The binder covers a largely helical surface of a barstar (barnase inhibitor) domain-containing protein, where hydrophobic side chains lie among charged ones, next to a short loop bearing histidine and proline. Nothing here is measured in a lab: structures and outcomes alike are computed.

Target: MASKQKLHLDGSEFSTLEGFYDHVSLRIIPGAEWGRNLDAFNDILRGGFGTPEEGFILCWDNHEISKRNLGYVETARQLRKRLERCHPSNTASVENYLAEALKNEGPTVFDWLVEIIQRHCPGGNEEADGIELILR

Starting antibody Fv: VH: QVQLVQSGAEVKKPGSSVKVSCKASGGFFSIYGIHWVRQAPGQGLEYLGYIVYLNGFTNYNEKFKGRVTITADKSTSTAYMELSSLRSEDTAVYYCARDNSFDSDSPFEYWGQGTMVTVSS VL: DVVMTQSPLSLPVTLGQPASISCRSSQSLLSPAGINDLYWFQQRPGQSPRRLIYKASNRDSGVPDRFSGSGSGTDFTLKISRVEAEDVGVYYCMQIKTATITFGQGTKLEIK

A model of the two together, with the target as the first chain:
């Protein structure tokens, strides 16, 4: 059985969600244009933008650095940006999520990204996409 | 590509209830909300209400107060709209649509295919 | 509730000619951040609505550049510079400034 291609993220090379998007542009889909949002990142994992359609192994090198850099401080930053733009009926929900992040509780940006990836891995809703995640 | 797939058409009698589902796929939905809108035959769009997947927060159009209930199952990325005490004027196509993403301007960018609900005796 | 009033409600247009649709709100849609919470949708026969314009003037991806939105506060306009056969359908404005979202009555565009 032929082994899947390995593609690498380096957690030491970005410290924000926007930086993560830059890093994906450089390392995962070089030369492709994409929406630079969570929905579009999900689409990359489905085999679009030049990645293997049969799936690939995603190696997240220095992932502990990513856990820290995309942790509660960055999560609070993203949620504050959301509050500036959200529909009025969402304000209470987003404020609650922000309050959790400020207390070092709840999911972080790192957790959001891992959740997206894991949907395409064994056991996920889209496991047929053939993704494997390695955290090192 | 975000997709919202709704349950099939329903025919209901006056006084009964209907529950329409909206399953989200192809994106990230945990922190987003789902809006519900309806359109009676040959008529315009009318807003029903909203739910957030993560914590079940809801908001309803006062016009439907007491008759509409919106729920969500985060584990299946599925939202539900239930309308009770059905009347003939509730005959409409019911749509779900996704709320704004925090890192893109997406309110009502994605719509379900619609669910026809016919209320007749 | 914010009342959204569209005019005209029926708009027959000759192919290749411009079309203009007005939307007026009963209160200002301008947020403190200077953003107008006004959106335009196209609904082709038998289809779900499709967003064309967000925040009053920004064209969605894949929307032809013959579509443009303008206006601020309470008065907004959707323009089609040169109507094509595929533009047939009903056009709606929508506000999201308030928790209860409201739509204009719709403008039916037809080729005459």
């Amino acid at each position: 059985m032929a082994s899947k291609q390995k593609l690498h993220l380096d957690g030491s090379e970005f410290s924000t969600l926007e930086g993560f998007y830059d890093h994906v542009s450089l390392r995962i889909i070089p030369g492709a244009e994409w929406g630079r949002n969570l929905d579009a990142f999900n689409d990359i994992l489905r085999g679009g933008f030049g990645t293997p359609e049969e799936g690939f192994i995603l190696c997240w090198d220095n992932h502990e650095i990513s856990k820290r850099n995309l942790g509660y401080v960055e999560t609070a930053r993203q949620l504050r940006k959301r509050l500036e733009r959200c529909h009025p009926s969402n304000t209470a929900s987003v404020e609650n999520y922000l309050a959790e992040a400020l207390k070092n509780e709840g999911p972080t940006v790192f957790d959001w990204l891992v959740e997206i990836i894991q949907r395409h891995c064994p056991g996920g809703n889209e496991e047929a996409d053939g993704i494997e995640l390695i955290l090192r | 590509q975000v997709q919202l797939v709704q349950s099939g058409a329903e025919v209901k009698k006056p006084g009964s209830s209907v529950k329409v589902s909206c399953k989200a796929s192809g994106g990230f939905f945990s922190i987003y909300g789902i809006h519900w809108v309806r359109q009676a035959p040959g008529q315009g769009l009318e807003y029903l209400g909203y739910i957030v997947y993560l914590n079940g927060f809801t908001n309803y159009n006062e016009k439907f107060k007491g008759r509409v209930t919106i729920t969500a199952d985060k584990s299946t990325s599925t939202a539900y709209m239930e309308l009770s005490s059905l009347r003939s004027e509730d005959t409409a196509v019911y749509y779900c649509a996704r709320d704004n993403s925090f890192d893109s301007d997406s309110p009502f960018e994605y719509w379900g295919q619609g669910t026809m609900v016919t209320v007749s005796s | 509730d914010v009342v959204m009033t569209q005019s005209p409600l029926s708009l027959p247009v000759t192919l290749g000619q411009p079309a203009s649709i007005s939307c007026r709100s009963s209160q200002s849609l301008l947020s403190p951040a200077g953003i107008n919470d006004l959106y335009w949708f196209q609904q082709r026969p038998g289809q779900s609505p499709r967003r064309l314009i967000y925040k009053a003037s920004n064209r969605d991806s894949g929307v032809p550049d013959r579509f443009s939105g303008s206006g601020s506060g309470t008065d907004f306009t959707l323009k089609i510079s040169r109507v094509e056969a595929e533009d047939v359908g009903v056009y709606y404005c929508m506000q999201i400034k308030t928790a209860t979202i409201t739509f204009g009555q719709g403008t039916k565009l037809e080729i005459k």

Binder residues are marked HC (heavy chain) or LC (light chain), and unmarked residues are the target's. Numbering is sequential along each chain. Each mutant is compared with the reference, the best design so far.

With leucine in place of HC Ser101, predicted binding is reduced. The serine, in CDR-H3, only grazes Arg82, and the mutant cannot be placed reliably on the target, so the cause is unclear.

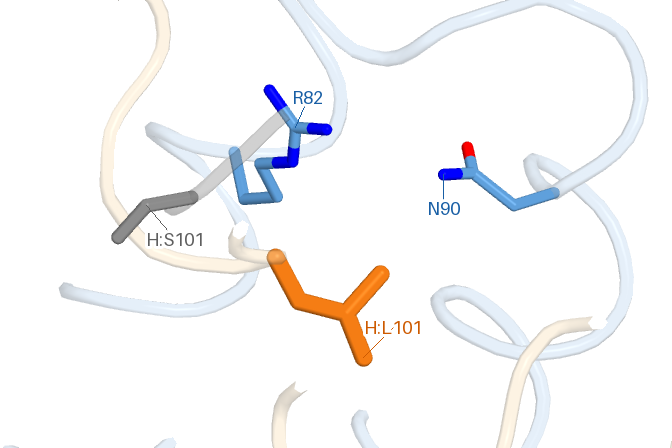
Leucine in place of HC Ser101, with the old side chain gray, the new one orange, and target Arg82 and Asn90 blue. Only one of the repeated predictions is pictured each time, with dashes for its possible hydrogen bonds; only those that persist from model to model count as bonds in the text.

Serines in place of HC Gly27 and HC Tyr110 score below the reference. The glycine's backbone hydrogen-bonds to Arg119, while the tyrosine has no lasting contact. The mutant's pose is uncertain, and neither edit can be singled out.

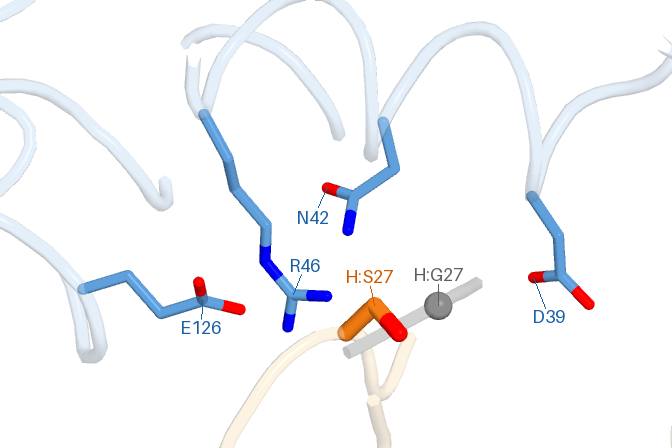
Serine in place of HC Gly27, with Asp39, Asn42, Arg46 and Glu126.

The next mutant has leucine in place of HC Ser101, aspartate in place of HC Ser104 and tyrosine in place of LC Asp37. Predicted affinity increases greatly, and this becomes the reference. The pose shifts. HC Leu101 packs against Val94 and makes a backbone hydrogen bond to Arg82. Where HC Ser104 lay against Asn37, the aspartate forms a salt bridge with Arg82 and touches Cys86. LC Asp37 had no steady partner, but the tyrosine covers His87 and Pro88, rings well suited to aromatic packing. Elsewhere, HC Ile31 takes over Leu38 from HC Phe28. Since the leucine alone was unfavorable, its effect seems to depend on the accompanying edits.

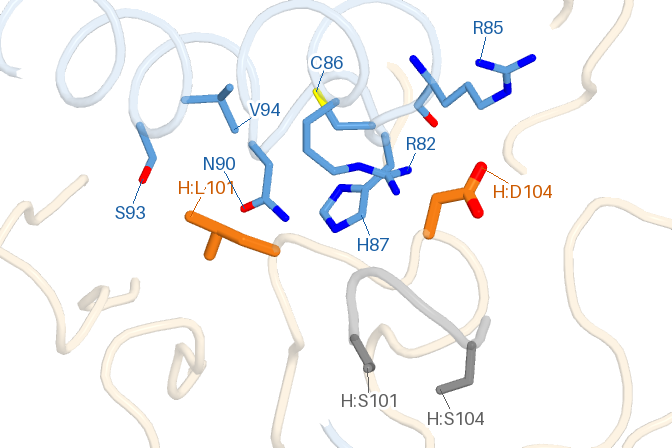
Aspartate in place of HC Ser104 and leucine in place of HC Ser101, with Arg82, Cys86 and Val94, the old binder overlaid on the new pose.

Valine in place of LC Ile96 leaves predicted binding unchanged and is not kept. Both residues rest on His87 and hydrogen-bond to Ser89, backbone to backbone, so the extra carbon appears dispensable.

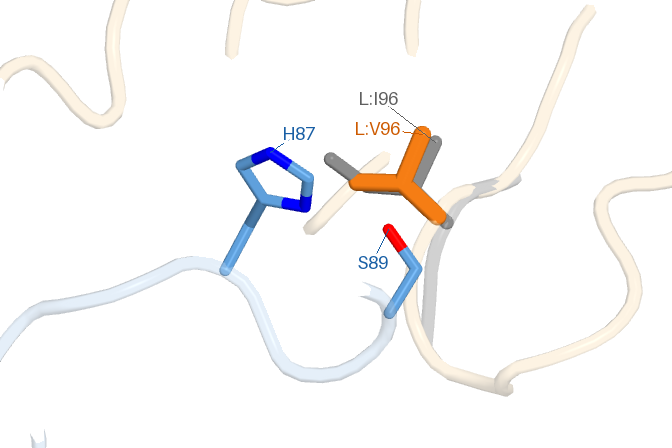
Valine in place of LC Ile96, with His87 and Ser89.

Alanine in place of HC Tyr53 scores far above the reference and is carried forward. Neither residue holds a steady target contact, so the effect is probably indirect. HC Phe28 regains a backbone hydrogen bond to Asp39, HC Ser75 gains one to Asn125, and HC Phe102 trades its bond to Arg82 for packing against Leu38. Removing a bulky ring may let the neighboring loops settle better.

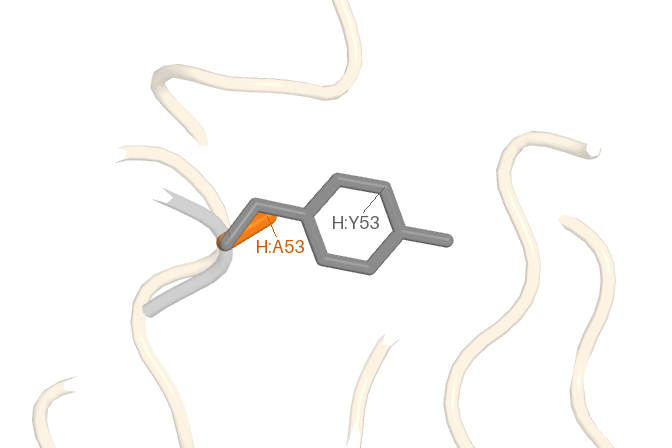
Alanine in place of HC Tyr53, with no target residue near enough to draw.

Glycine in place of HC Asn55 scores level with the reference and is set aside. The asparagine hydrogen-bonds to Asn96 and leans on Tyr97. In the mutant, the backbones of the glycine and HC Val52 bond to Tyr97, which may compensate.

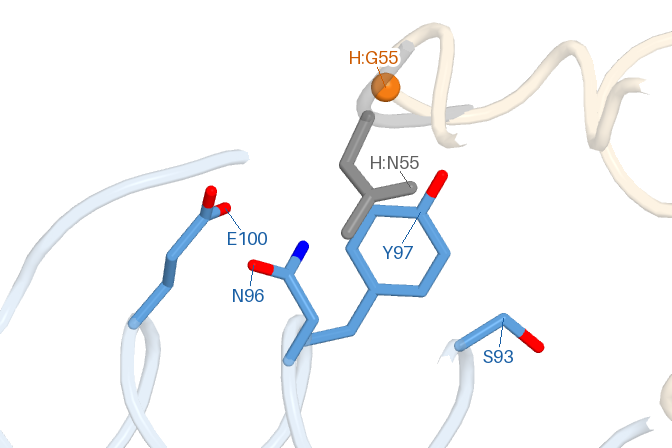
Glycine in place of HC Asn55, with Asn96, Tyr97 and Glu100.

With threonine in place of HC Phe57 and asparagine in place of HC Asp99, predicted affinity decreases sharply. The phenyl ring spans Ala92, Ser93 and Asn96, whereas threonine reaches only Ser93. The aspartate's hydrogen bonds to His87 and Asn90 give way to glancing contacts with Ser89 and Asn90. Either loss could be responsible.

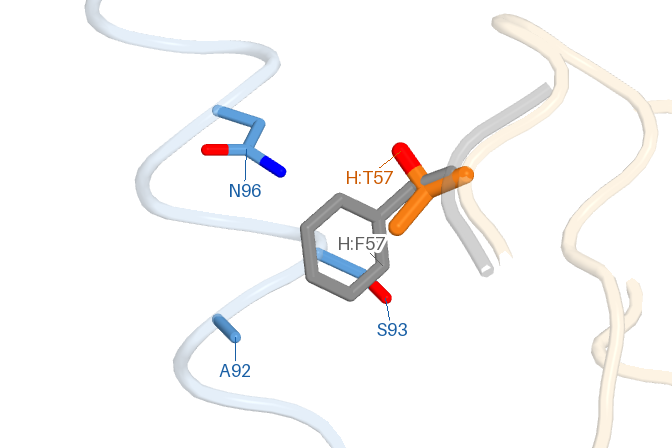
Threonine in place of HC Phe57, with Ala92, Ser93 and Asn96.

Threonine in place of LC Ile96, together with serine in place of LC Lys97, improves predicted binding, and both edits join the reference. The threonine keeps the His87 contact and restores the backbone bond to Ser89, absent from the outgoing reference. The serine, like the lysine, merely brushes Pro88. The restored bond may help, as may shedding a positive charge near an arginine-rich surface, but the two edits' contributions cannot be separated.

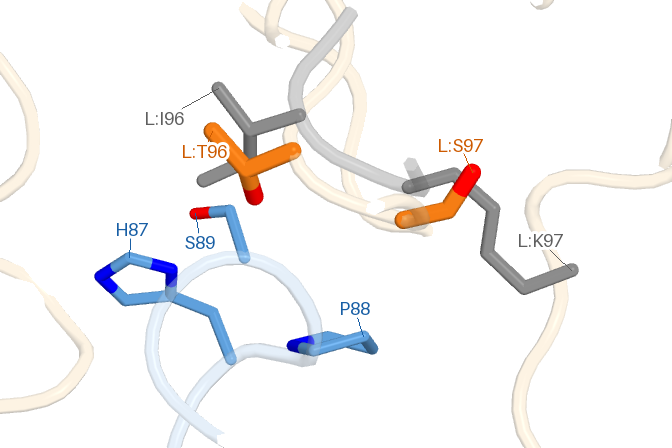
Threonine in place of LC Ile96 and serine in place of LC Lys97, with His87, Pro88 and Ser89.

With isoleucine in place of HC Leu101, predicted binding is unchanged, and leucine stays. The backbone bond to Arg82 survives while the Val94 contact goes, suggesting that this packing contributes little.

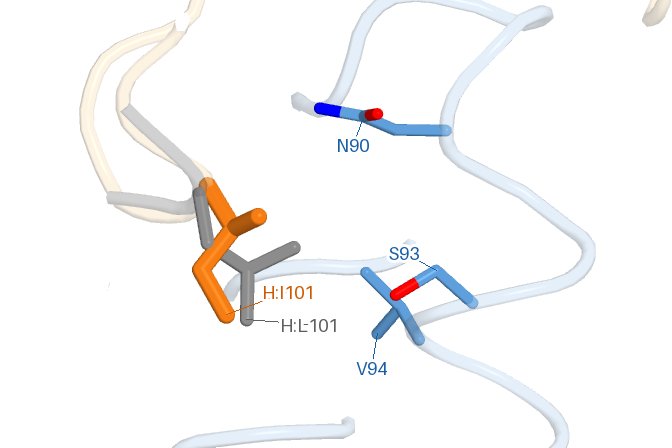
Isoleucine in place of HC Leu101, with Asn90, Ser93 and Val94.

A mutant with serine in place of HC Gly27 and aspartate in place of HC Phe29 scores far below the reference. The aspartate forms a salt bridge with Arg119, which the phenylalanine hardly reached, but the glycine's backbone bond to that arginine disappears. Between them, HC Phe28 loses Asp39, Trp112 and Glu115. A new ion pair apparently cannot pay for disturbing CDR-H1.

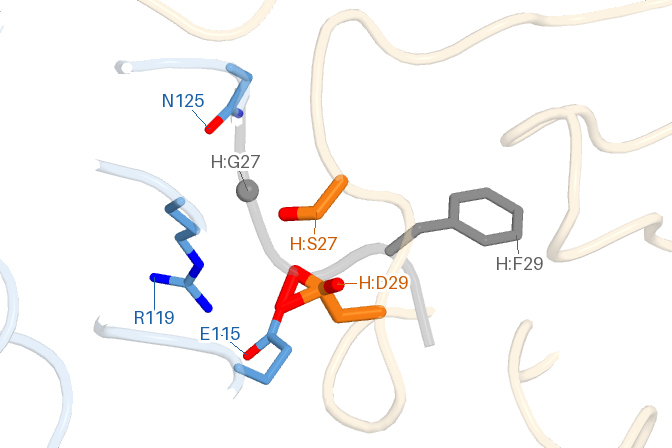
Serine in place of HC Gly27 and aspartate in place of HC Phe29, with Glu115, Arg119 and Asn125, the old binder overlaid on the new pose.

Glutamine in place of HC Asp104 reduces predicted binding. In this reference the aspartate simply lies against Arg85; glutamine does too, and adds a hydrogen bond to its backbone. The likely cost is the loss of negative charge near Arg82 and Arg85.

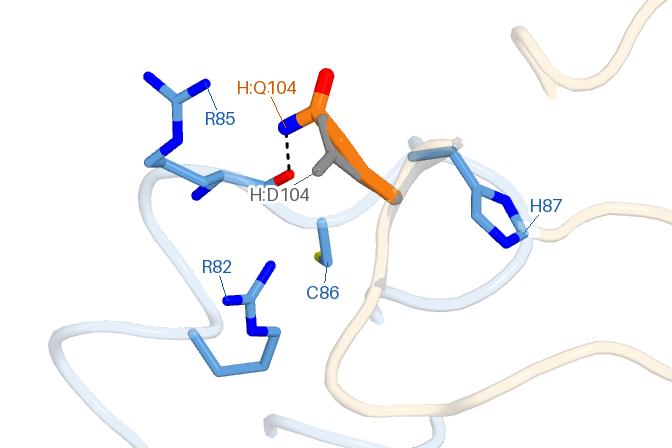
Glutamine in place of HC Asp104, with Arg82 and Arg85.

Proline in place of HC Asp104 also scores below the reference. It preserves the Arg85 packing, which again points to charge, although proline may also constrain the loop.

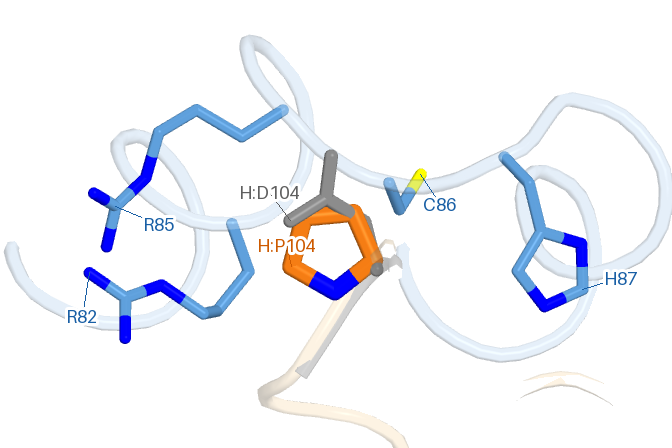
Proline in place of HC Asp104, with Arg82, Arg85 and Cys86.

With isoleucine in place of HC Leu54, predicted affinity holds steady and the reference stands. Both isomers pack against Tyr97 and Trp112. Only leucine reaches Pro107, so covering the aromatic pair seems to matter more.

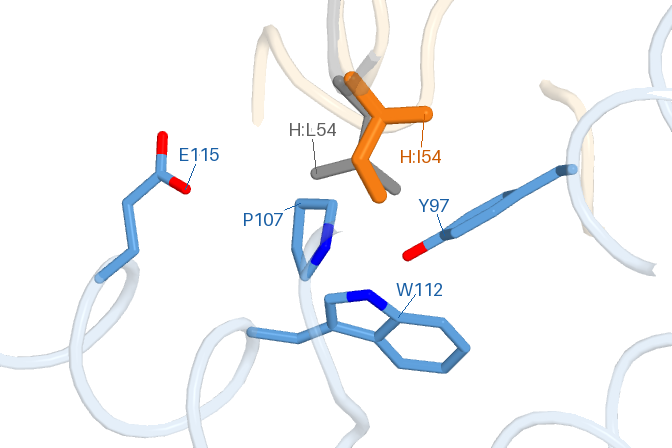
Isoleucine in place of HC Leu54, with Tyr97, Pro107 and Trp112.

Arginine in place of HC Asn55 and alanine in place of LC Ser97 leave predicted binding unchanged, and neither is kept. The asparagine's hydrogen bonds to Asn96 and Glu100 give way to a Glu100 salt bridge, a backbone bond to Tyr97, and packing along Tyr97, Gly106 and Pro107. The alanine, like the serine, skims Pro88. HC Leu54 loses Trp112, however, which may offset the gains.

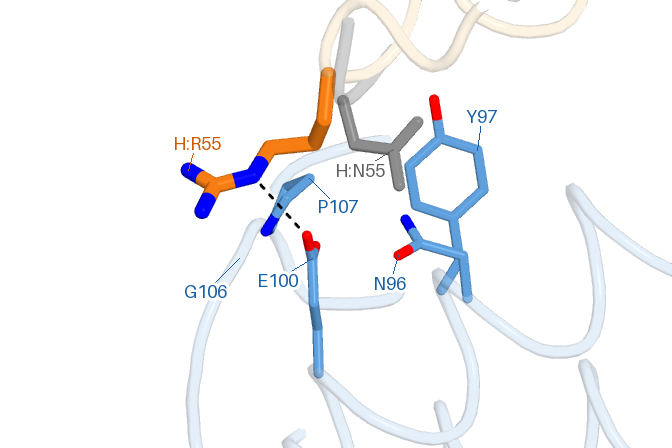
Arginine in place of HC Asn55, with Tyr97, Glu100 and Pro107.

With phenylalanine in place of HC Ile31 and lysine in place of HC Tyr50, predicted binding is greatly reduced. The phenylalanine extends beyond Leu38 to Trp112 and Ile116. The lysine keeps the bond to the Ser89 backbone and exchanges Ser93 packing for hydrogen bonds to Asn90 and Ser93. Meanwhile HC Phe28 loses Trp112, and both it and HC Tyr32 lose their bonds to Asp39. The new ring may crowd its neighbors, though the lysine could also be responsible.

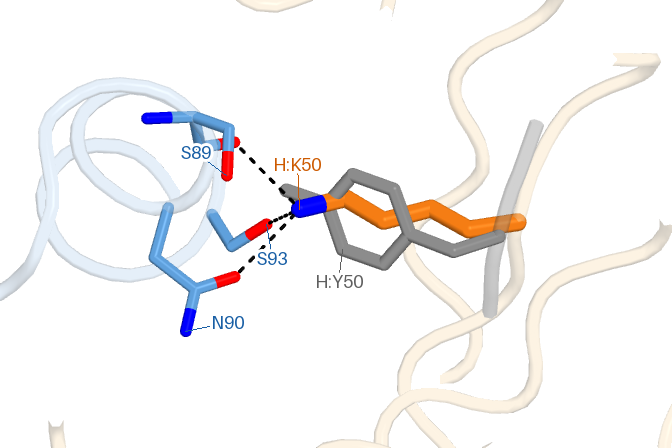
Lysine in place of HC Tyr50, with Ser89, Asn90 and Ser93.

Arginine in place of HC Tyr32, methionine in place of HC Phe57 and glutamine in place of HC Asp104 together score far below the reference. The replaced residues engaged Asp39, the helix around Ser93, and Arg85, respectively. No dependable pose shows what their replacements do, and only the glutamine was tried alone, where it was already unfavorable.

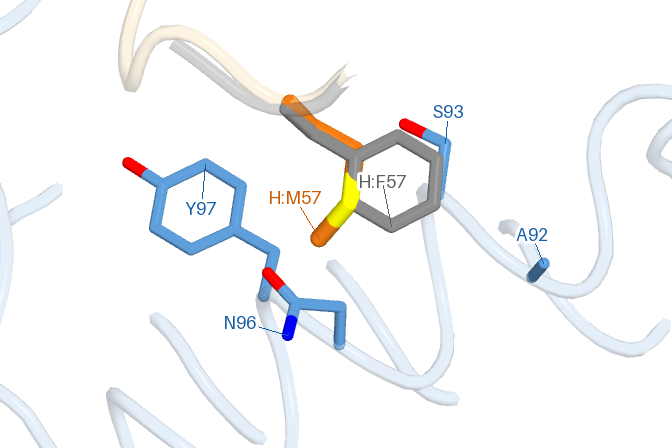
Methionine in place of HC Phe57, with Ala92, Ser93 and Asn96, the mutant overlaid on the earlier pose.

The best design is the eighth mutant, which scores far above the start and has a confidently predicted interface. It carries HC Ala53, HC Leu101, HC Asp104, LC Tyr37, LC Thr96 and LC Ser97.

Its sequence: VH: QVQLVQSGAEVKKPGSSVKVSCKASGGFFSIYGIHWVRQAPGQGLEYLGYIVALNGFTNYNEKFKGRVTITADKSTSTAYMELSSLRSEDTAVYYCARDNLFDDDSPFEYWGQGTMVTVSS VL: DVVMTQSPLSLPVTLGQPASISCRSSQSLLSPAGINYLYWFQQRPGQSPRRLIYKASNRDSGVPDRFSGSGSGTDFTLKISRVEAEDVGVYYCMQTSTATITFGQGTKLEIK

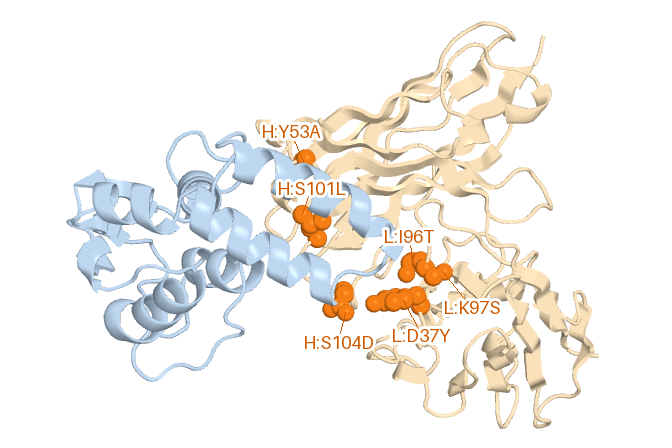
The final complex, target pale blue and binder pale orange, with side chains that differ from the start as orange spheres.

The predictions favor a binder that covers the hydrophobic patch around Leu38 and Trp112 with aromatic HC Phe28 and HC Phe102 and aliphatic HC Ile31 and HC Leu54, while HC Gly27 and HC Tyr32 hydrogen-bond to Arg119 and Asp39. From Arg82 to Asn90, they favor acidic HC Asp99 and HC Asp104, a ring at LC 37 over His87 and Pro88, and backbone bonds from HC 101 and LC 96. The aromatic HC Tyr50 and HC Phe57 cover the helix around Ser93, and HC 53 does better small.

HC 55 tolerates very different side chains, and HC 54 and HC 101 accept leucine or isoleucine. The predictions disfavor neutralizing HC 104, as well as combinations that dislodge HC Phe28 or replace HC Phe57, even when new contacts appear elsewhere.